Target, the CRISPR-associated endoribonuclease Cas2 from Thermotoga maritima: MYVIMVYDVNEKRVAKILKIARKYLKWVQNSVLEGELSPGKYEKLKLEVSRLIDEKEDSVRFYVMDSQKVFNLETLGVEKGEDGFIF

Starting binder, a nanobody of 119 residues: QVQLQESGGGLVQAGGSLRLSCAASGISLSFYILAWYRQTPGKQRERIAIILRTGYTSYVDSVKGRFTISRDDAKNTMYLQMNSLIPEDTAVYYCNLQEFSPTGVREFWGRGTQVTVSS

The two are predicted to dock like this:
Amino acid sequence: MYVIMVYDVNEKRVAKILKIARKYLKWVQNSVLEGELSPGKYEKLKLEVSRLIDEKEDSVRFYVMDSQKVFNLETLGVEKGEDGFIF
Amino acid sequence: QVQLQESGGGLVQAGGSLRLSCAASGISLSFYILAWYRQTPGKQRERIAIILRTGYTSYVDSVKGRFTISRDDAKNTMYLQMNSLIPEDTAVYYCNLQEFSPTGVREFWGRGTQVTVSS
């Protein structure tokens, strides 16, 4: 599966979330990482991120390309954009 | 000002090949996810090929194995190599750029180039 991770987190957690995400994905742009992941690695990434963030103020979005070659959106924390958007 | 210029379309016989180009100005393609779309008469525009910033590519089944998307960031240009063309490939072809950010997805579109495949 191909994953794009986009985050908007409190400054005190920015360095930690980037360190976590770079274990799984390539840093491509400020607050954006992407790459190919196995389903197991993707679930592990989500778990590590969920343990770090403050669900009341942080936002992490995962755009996941499935077998139909479209991106599906999964969000951890605060919803900060259009949901249900298909590319 | 962002400008996208497609070229390389035209009339070609079935079984033939074309190479489409999308040259960008006002932005650097290296920061964007790039795609080719096409629109056939009477149908909605569909994404047929995508190339991600890591170099990962994906295609719809109808063009897989025949079409190849590529990027040349030094020339600020994206390409679509189209081989083994069939009349069903007749469409207007559009280049598309996408930027994912915390606030959403931004898009830029080319003006389109006509491809016509005759039997």
């Amino acid at each position: 599966m191909y994953v794009i991770m986009v985050y908007d987190v409190n400054e005190k957690r920015v360095a930690k979330i980037l360190k976590i995400a770079r274990k799984y994905l390539k840093w491509v742009q400020n607050s954006v990482l992407e790459g190919e992941l196995s389903p197991g690695k993707y679930e592990k990434l989500k778990l590590e991120v969920s343990r770090l963030i403050d669900e009341k103020e942080d936002s992490v979005r995962f755009y996941v390309m499935d077998s139909q070659k479209v991106f599906n959106l999964e969000t951890l924390g605060v919803e900060k954009g259009e949901d249900g958007f298909i590319f | 000002q962002v400008q996208l210029q497609e070229s390389g379309g035209g009339l070609v016989q079935a079984g033939g090949s074309l190479r489409l180009s999308c040259a960008a100005s006002g932005i650097s393609l290296s920061f964007y996810i790039l795609a080719w779309y096409r629109q056939t008469p009477g149908k909605q525009r569909e994404r047929i090929a995508i190339i991600l910033r890591t170099g990962y590519t994906s295609y719809v089944d109808s063009v897989k194995g025949r079409f190849t998307i590529s990027r040349d960031d030094a020339k600020n240009t994206m390409y679509l190599q189209m081989n083994s063309l069939i009349p069903e490939d007749t469409a207007v072809y559009y280049c598309n750029l996408q930027e994912f950010s915390p606030t959403g997805v931004r898009e830029f579109w080319g003006r389109g180039t006509q491809v016509t495949v005759s039997s």

The site consists mainly of target β-strands, with hydrophobic residues such as Tyr2, Ile4, Val28, Tyr63, Met65 and Phe71, polar ones such as Gln29, Glu34 and Glu36, and nearby loops bearing Phe85 and Phe87. The nanobody initially meets it chiefly through CDR2 and CDR3. Numbering runs sequentially along each chain and follows no antibody scheme. All structures and binding effects here are computed, and only experiments could confirm them. Each mutant is compared with the baseline, the best design up to that point.

The I33D/Y56I mutant underperforms the starting design in silico by a wide margin. Binder Ile33 in CDR1 grazes target Ile4 and Glu34, while Tyr56 in CDR2 lies against target Tyr2, Glu36 and Met65. The mutant cannot be placed reliably, so its contacts are unknown. Putting a carboxylate near Glu34 and removing an aromatic ring are both plausible costs.

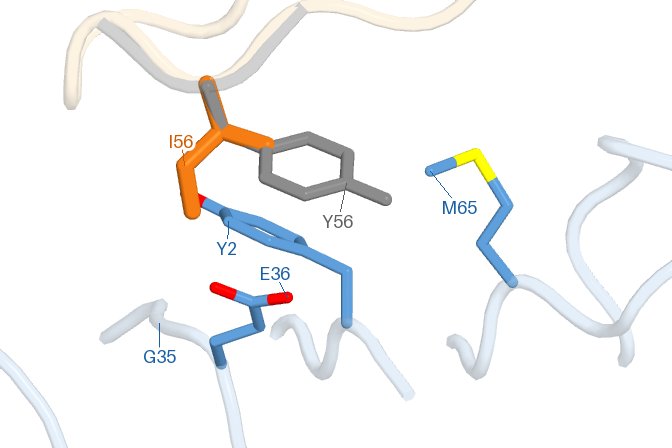
Y56I, laid onto the earlier design's pose near target Tyr2, Glu36 and Met65, with the old side chain gray, the new one orange and target residues blue. Each close-up shows one of several predicted models, with close polar atoms joined by dashes; the text follows the consensus of the predictions, so the two can differ.

Q98L performs about the same as the baseline. In CDR3, Gln98 only brushes target Phe87, whereas leucine packs against it. Binder Arg47 also gains contact with target Lys69, and binder Phe100 with target Phe71. A nonpolar side chain suits an aromatic neighbor, but the added packing brings no clear advantage, and the swap is not kept.

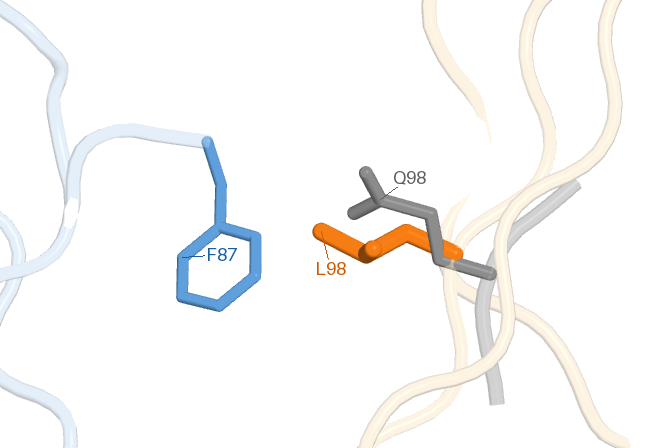
Q98L beside target Phe87.

With I50V, the design underperforms in silico. Ile50 in CDR2 makes light contact with target Phe71, and valine, one carbon shorter, has no persistent contact with the target. Even a marginal hydrophobic contact may therefore be worth its reach.

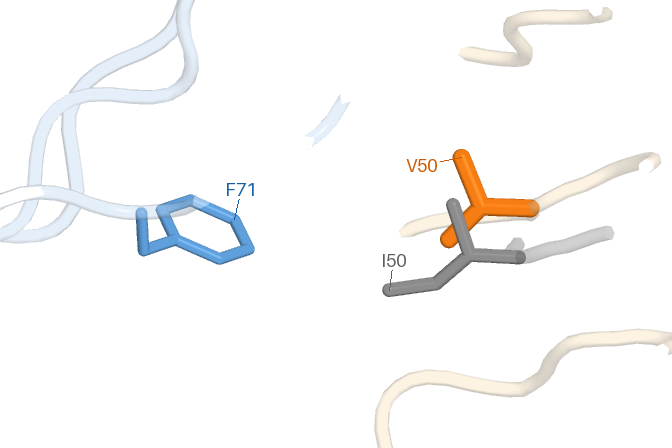
I50V beside target Phe71.

The triple mutant T54W/S58Y/V105Y is roughly level with the baseline. Binder Thr54 hydrogen-bonds to target Tyr2 and packs against Lys26 and Glu34, of which tryptophan retains only Lys26. Tyr58 adds target Lys69 to the serine's contact with Met65, and position 105 moves from target Phe85 to Ile86. Elsewhere, binder Phe100 gains Phe71, Tyr56 leaves Met65, and Arg53 loses hydrogen bonds to target Gln29 and Glu34. The larger rings appear to trade contacts without net benefit.

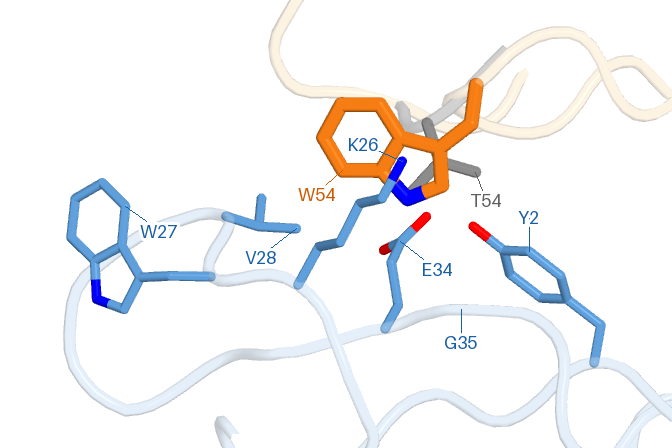
T54W among target Tyr2, Lys26, Val28 and Glu34.

F100M/S101V likewise leaves performance essentially unchanged. Binder Phe100 sits against target Ile4, Tyr63 and Phe87, and methionine preserves this packing while also reaching Phe85. The backbone hydrogen bond from Ser101 to target Arg61 gives way to a faint contact between Val101 and target Val6. A long, flexible, nonpolar side chain seems able to stand in for the ring, at least in this pairing.

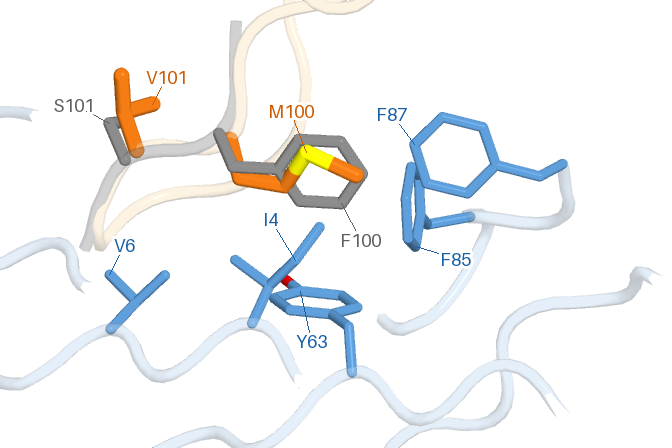
F100M and S101V near target Ile4, Val6, Tyr63, Phe85 and Phe87.

E99T/G104Y underperforms the baseline in silico. In CDR3, Glu99 hydrogen-bonds to target Gln29, and Gly104 lies at the edge of contact with target Arg61. No dependable binding geometry emerges for the mutant. Threonine may be too short to reach Gln29, or tyrosine may restrict a loop that relies on glycine, but the two effects cannot be separated.

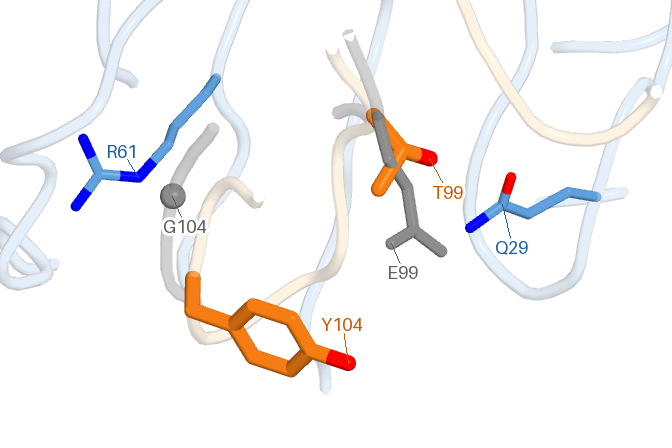
E99T and G104Y with target Gln29 and Arg61.

For S58N, the result is comparable to the baseline. Serine at this CDR2 position contacts target Met65, while asparagine contacts Lys69 instead. Exchanging one small polar residue for another changes the partner with little consequence, suggesting a tolerant position.

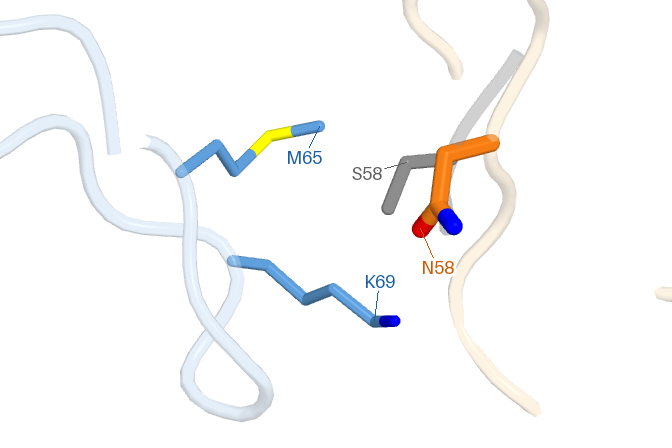
S58N near target Met65 and Lys69.

The charge-preserving pair R53K/E99D underperforms in silico. Binder Arg53 packs against target Val28 and Glu34, hydrogen-bonds to Gln29, and holds Glu34 through both a salt bridge and a backbone hydrogen bond. Binder Glu99 also bonds to Gln29. Both replacements are shorter, and the mutant's placement is too uncertain to assign contacts. Keeping the charges is evidently not enough, though either swap could be responsible.

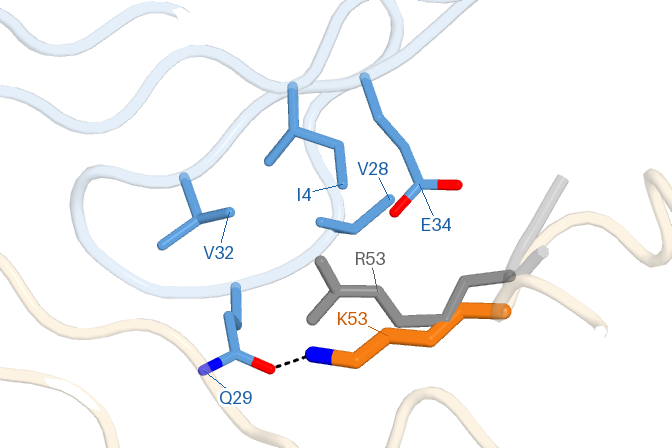
R53K near target Val28, Gln29 and Glu34.

F31I/I33V outperforms the baseline in silico. In CDR1, Phe31 only skims target Gln29, whereas isoleucine packs against it, and Val33 keeps the light contacts of Ile33 with target Ile4 and Glu34. Binder Phe100 gains target Phe71, while the hydrogen bonds from Glu99 to Gln29 and from Ser101 to Arg61 disappear. Smaller, branched side chains may let CDR1 settle more closely. Both swaps enter the new baseline.

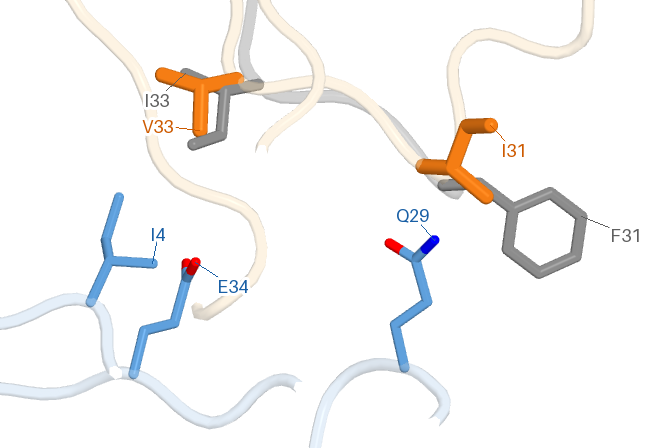
I33V and F31I with target Ile4, Gln29 and Glu34.

Against this baseline, R53K/S58A/F100I underperforms heavily in silico. Lys53 loses the arginine's polar bonds and retains only a slight contact with target Val28, while Ala58 packs against Met65. Ile100 contacts target Val6 in place of the phenylalanine's Ile4, Tyr63 and Phe71. The whole nanobody shifts, with Thr54 losing target Tyr2 and Lys26, and Tyr56 losing Glu36. Disturbing both loops together probably unseats the interface, and no single swap can be blamed.

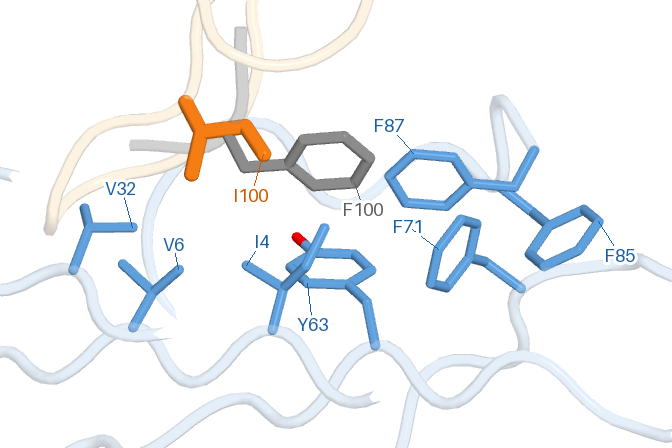
F100I among target Ile4, Val6, Tyr63 and Phe71.

I31G/S101F also underperforms in silico. Glycine at binder position 31 reduces the packing against target Gln29 to a glancing contact. Phe101 makes a backbone hydrogen bond to target Tyr63, where serine merely grazed Val6, and binder Pro102 gains target Tyr7. These additions may fail to offset the missing isoleucine, although the bulky new ring could carry its own cost.

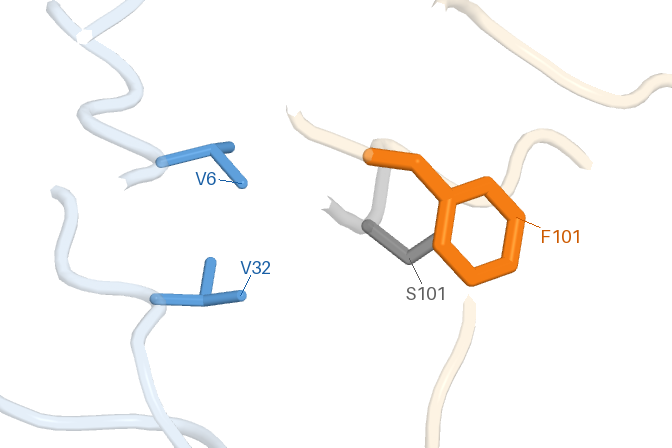
S101F near target Val6 and Val32.

The single swap L52F outperforms the baseline in silico. In this baseline, Leu52 of CDR2 packs only against target Tyr2, whereas phenylalanine extends across Tyr2, Ile4, Glu34, Met65 and Phe71. Binder Tyr56 gains a hydrogen bond to target Glu36, and Val105 a backbone bond to target Glu82, while Tyr56 leaves Met65 and Phe100 leaves Phe71. The broad ring appears to fill a largely hydrophobic patch that leucine covers incompletely. L52F is carried forward.

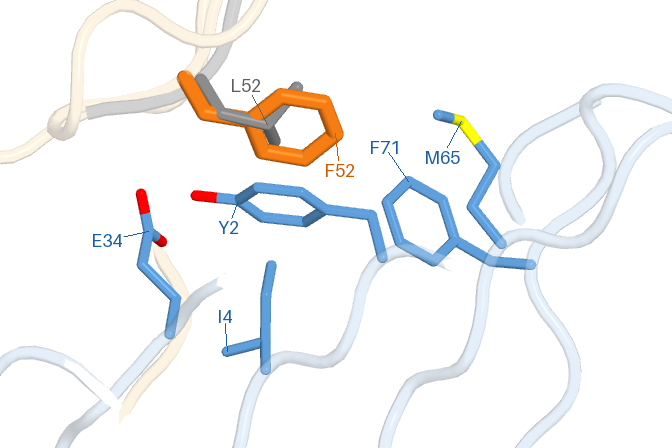
L52F among target Tyr2, Ile4, Glu34, Met65 and Phe71.

I50K/T54L/Y59R underperforms sharply in silico. Binder Ile50 now rests against target Met65 and Phe71, and lysine abandons them for Phe87. Leu54 packs against target Lys26, Val28 and Glu34 but lacks the threonine's hydrogen bonds to Tyr2 and Glu34. Arg59 loses the tyrosine's faint contact with target Lys69. Binder Tyr56 and Ser58 pick up Met65, but the hydrogen bonds to Glu36 and Glu82 vanish. A charge beside the hydrophobic patch is a plausible liability, possibly compounded by the lost polar bonds.

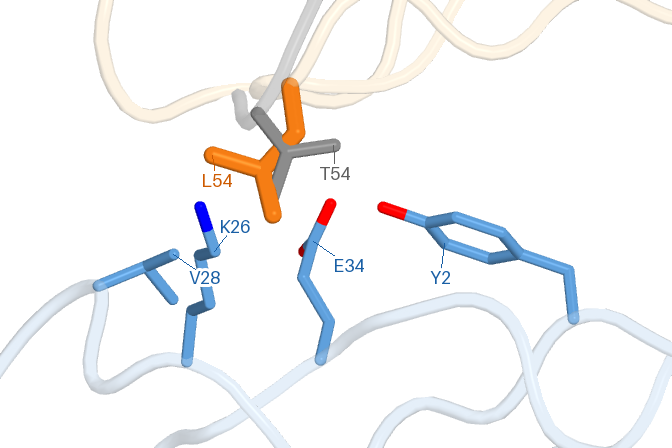
T54L with target Tyr2, Lys26, Val28 and Glu34.

Y32N/R53A/Q98L outperforms the baseline in silico. Asn32 lightly touches target Gln29, where tyrosine had no lasting target contact. Ala53 gives up the salt bridge to target Glu34 and the bond to Gln29, yet keeps the Val28 packing and the backbone bond to Glu34. Leu98 packs against target Phe87, where glutamine only brushed Ile86. Binder Ile31 gains packing with Gln29 and Pro102 with target Asp8, while Phe52 leaves Glu34 and the CDR3 backbone bonds to Glu82 are lost.

The salt bridge is thus dispensable in this setting, and smaller residues may allow a closer fit around Gln29. Q98L made no clear difference alone in the starting design, so the gain probably involves the other swaps or their combination. All three join the baseline.

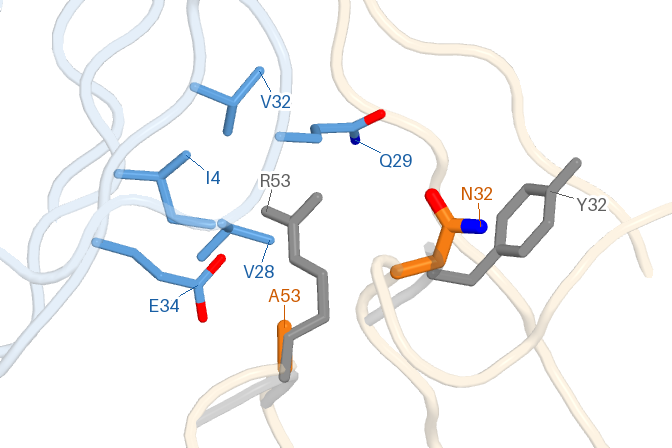
R53A and Y32N near target Val28, Gln29 and Glu34.

With G104P, the mutant underperforms in silico. Binder Gly104 lies lightly against target Arg61 and Tyr63, and proline keeps neither contact. Nearby Pro102 loses its packing against target Val6 and Asp8, although the backbones of binder Tyr59 and Val60 gain hydrogen bonds to target Gln68. Proline probably distorts the tip of CDR3, consistent with the earlier result for the mutant containing G104Y.

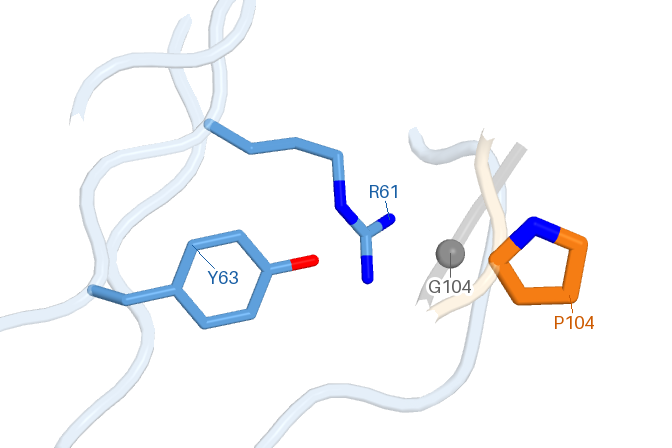
G104P near target Arg61 and Tyr63.

F100L underperforms the baseline in silico by a large margin. Leucine retains the phenylalanine's contacts with target Ile4 and Tyr63 but loses Phe87, while binder Pro102 gains target Tyr7. Reach may matter more than aromaticity here: the tolerated methionine mutant kept Phe87, whereas neither leucine nor isoleucine packs against it.

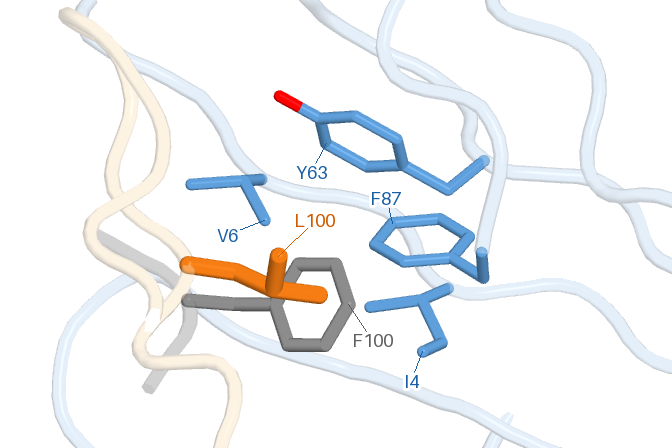
F100L among target Ile4, Val6, Tyr63 and Phe87.

The best design overall carries F31I/Y32N/I33V/L52F/R53A/Q98L. It far outperforms the starting nanobody in silico, and its interface is predicted with confidence.

Final sequence: QVQLQESGGGLVQAGGSLRLSCAASGISLSINVLAWYRQTPGKQRERIAIIFATGYTSYVDSVKGRFTISRDDAKNTMYLQMNSLIPEDTAVYYCNLLEFSPTGVREFWGRGTQVTVSS

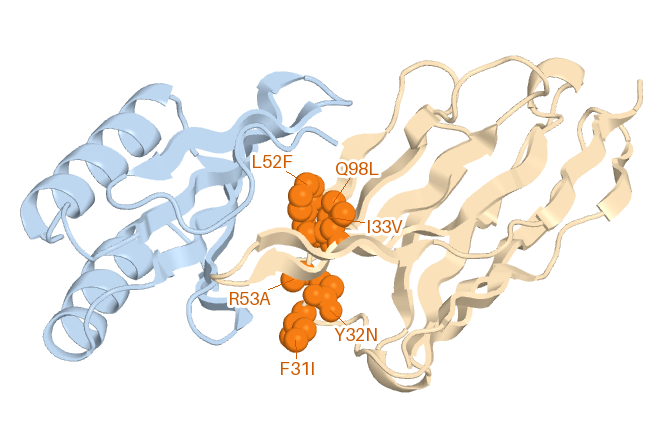
The final complex, with the target pale blue, the binder pale orange and side chains that differ from the start shown as orange spheres.

The predictions favor a binder that covers the hydrophobic face of the target's strands. Binder position 52 is best served by an aromatic ring spanning target Tyr2, Ile4, Met65 and Phe71, with isoleucine at 50 reaching Phe71 alongside. Position 100 needs a nonpolar side chain long enough to bridge target Ile4, Tyr63 and Phe87, with binder Leu98 and Val105 packing nearby. Around target Val28 and Gln29, the favored combination is compact: Ile31, Asn32, Val33 and Ala53. Binder Thr54 and Tyr56 supply hydrogen bonds to target Tyr2 and Glu36, although the bond at 54 can be traded away, and Gly104 appears to keep Pro102 seated on target Val6 and Asp8.

The predictions argue against shortening Ile50, putting leucine at 100 or placing proline at 104. Less certainly, because these swaps came with others, they disfavor charges at 33 or 50, glycine at 31, lysine at 53 and removal of the ring at 56. Overall, well-fitted nonpolar packing is expected to matter more for binding than the salt bridge to target Glu34.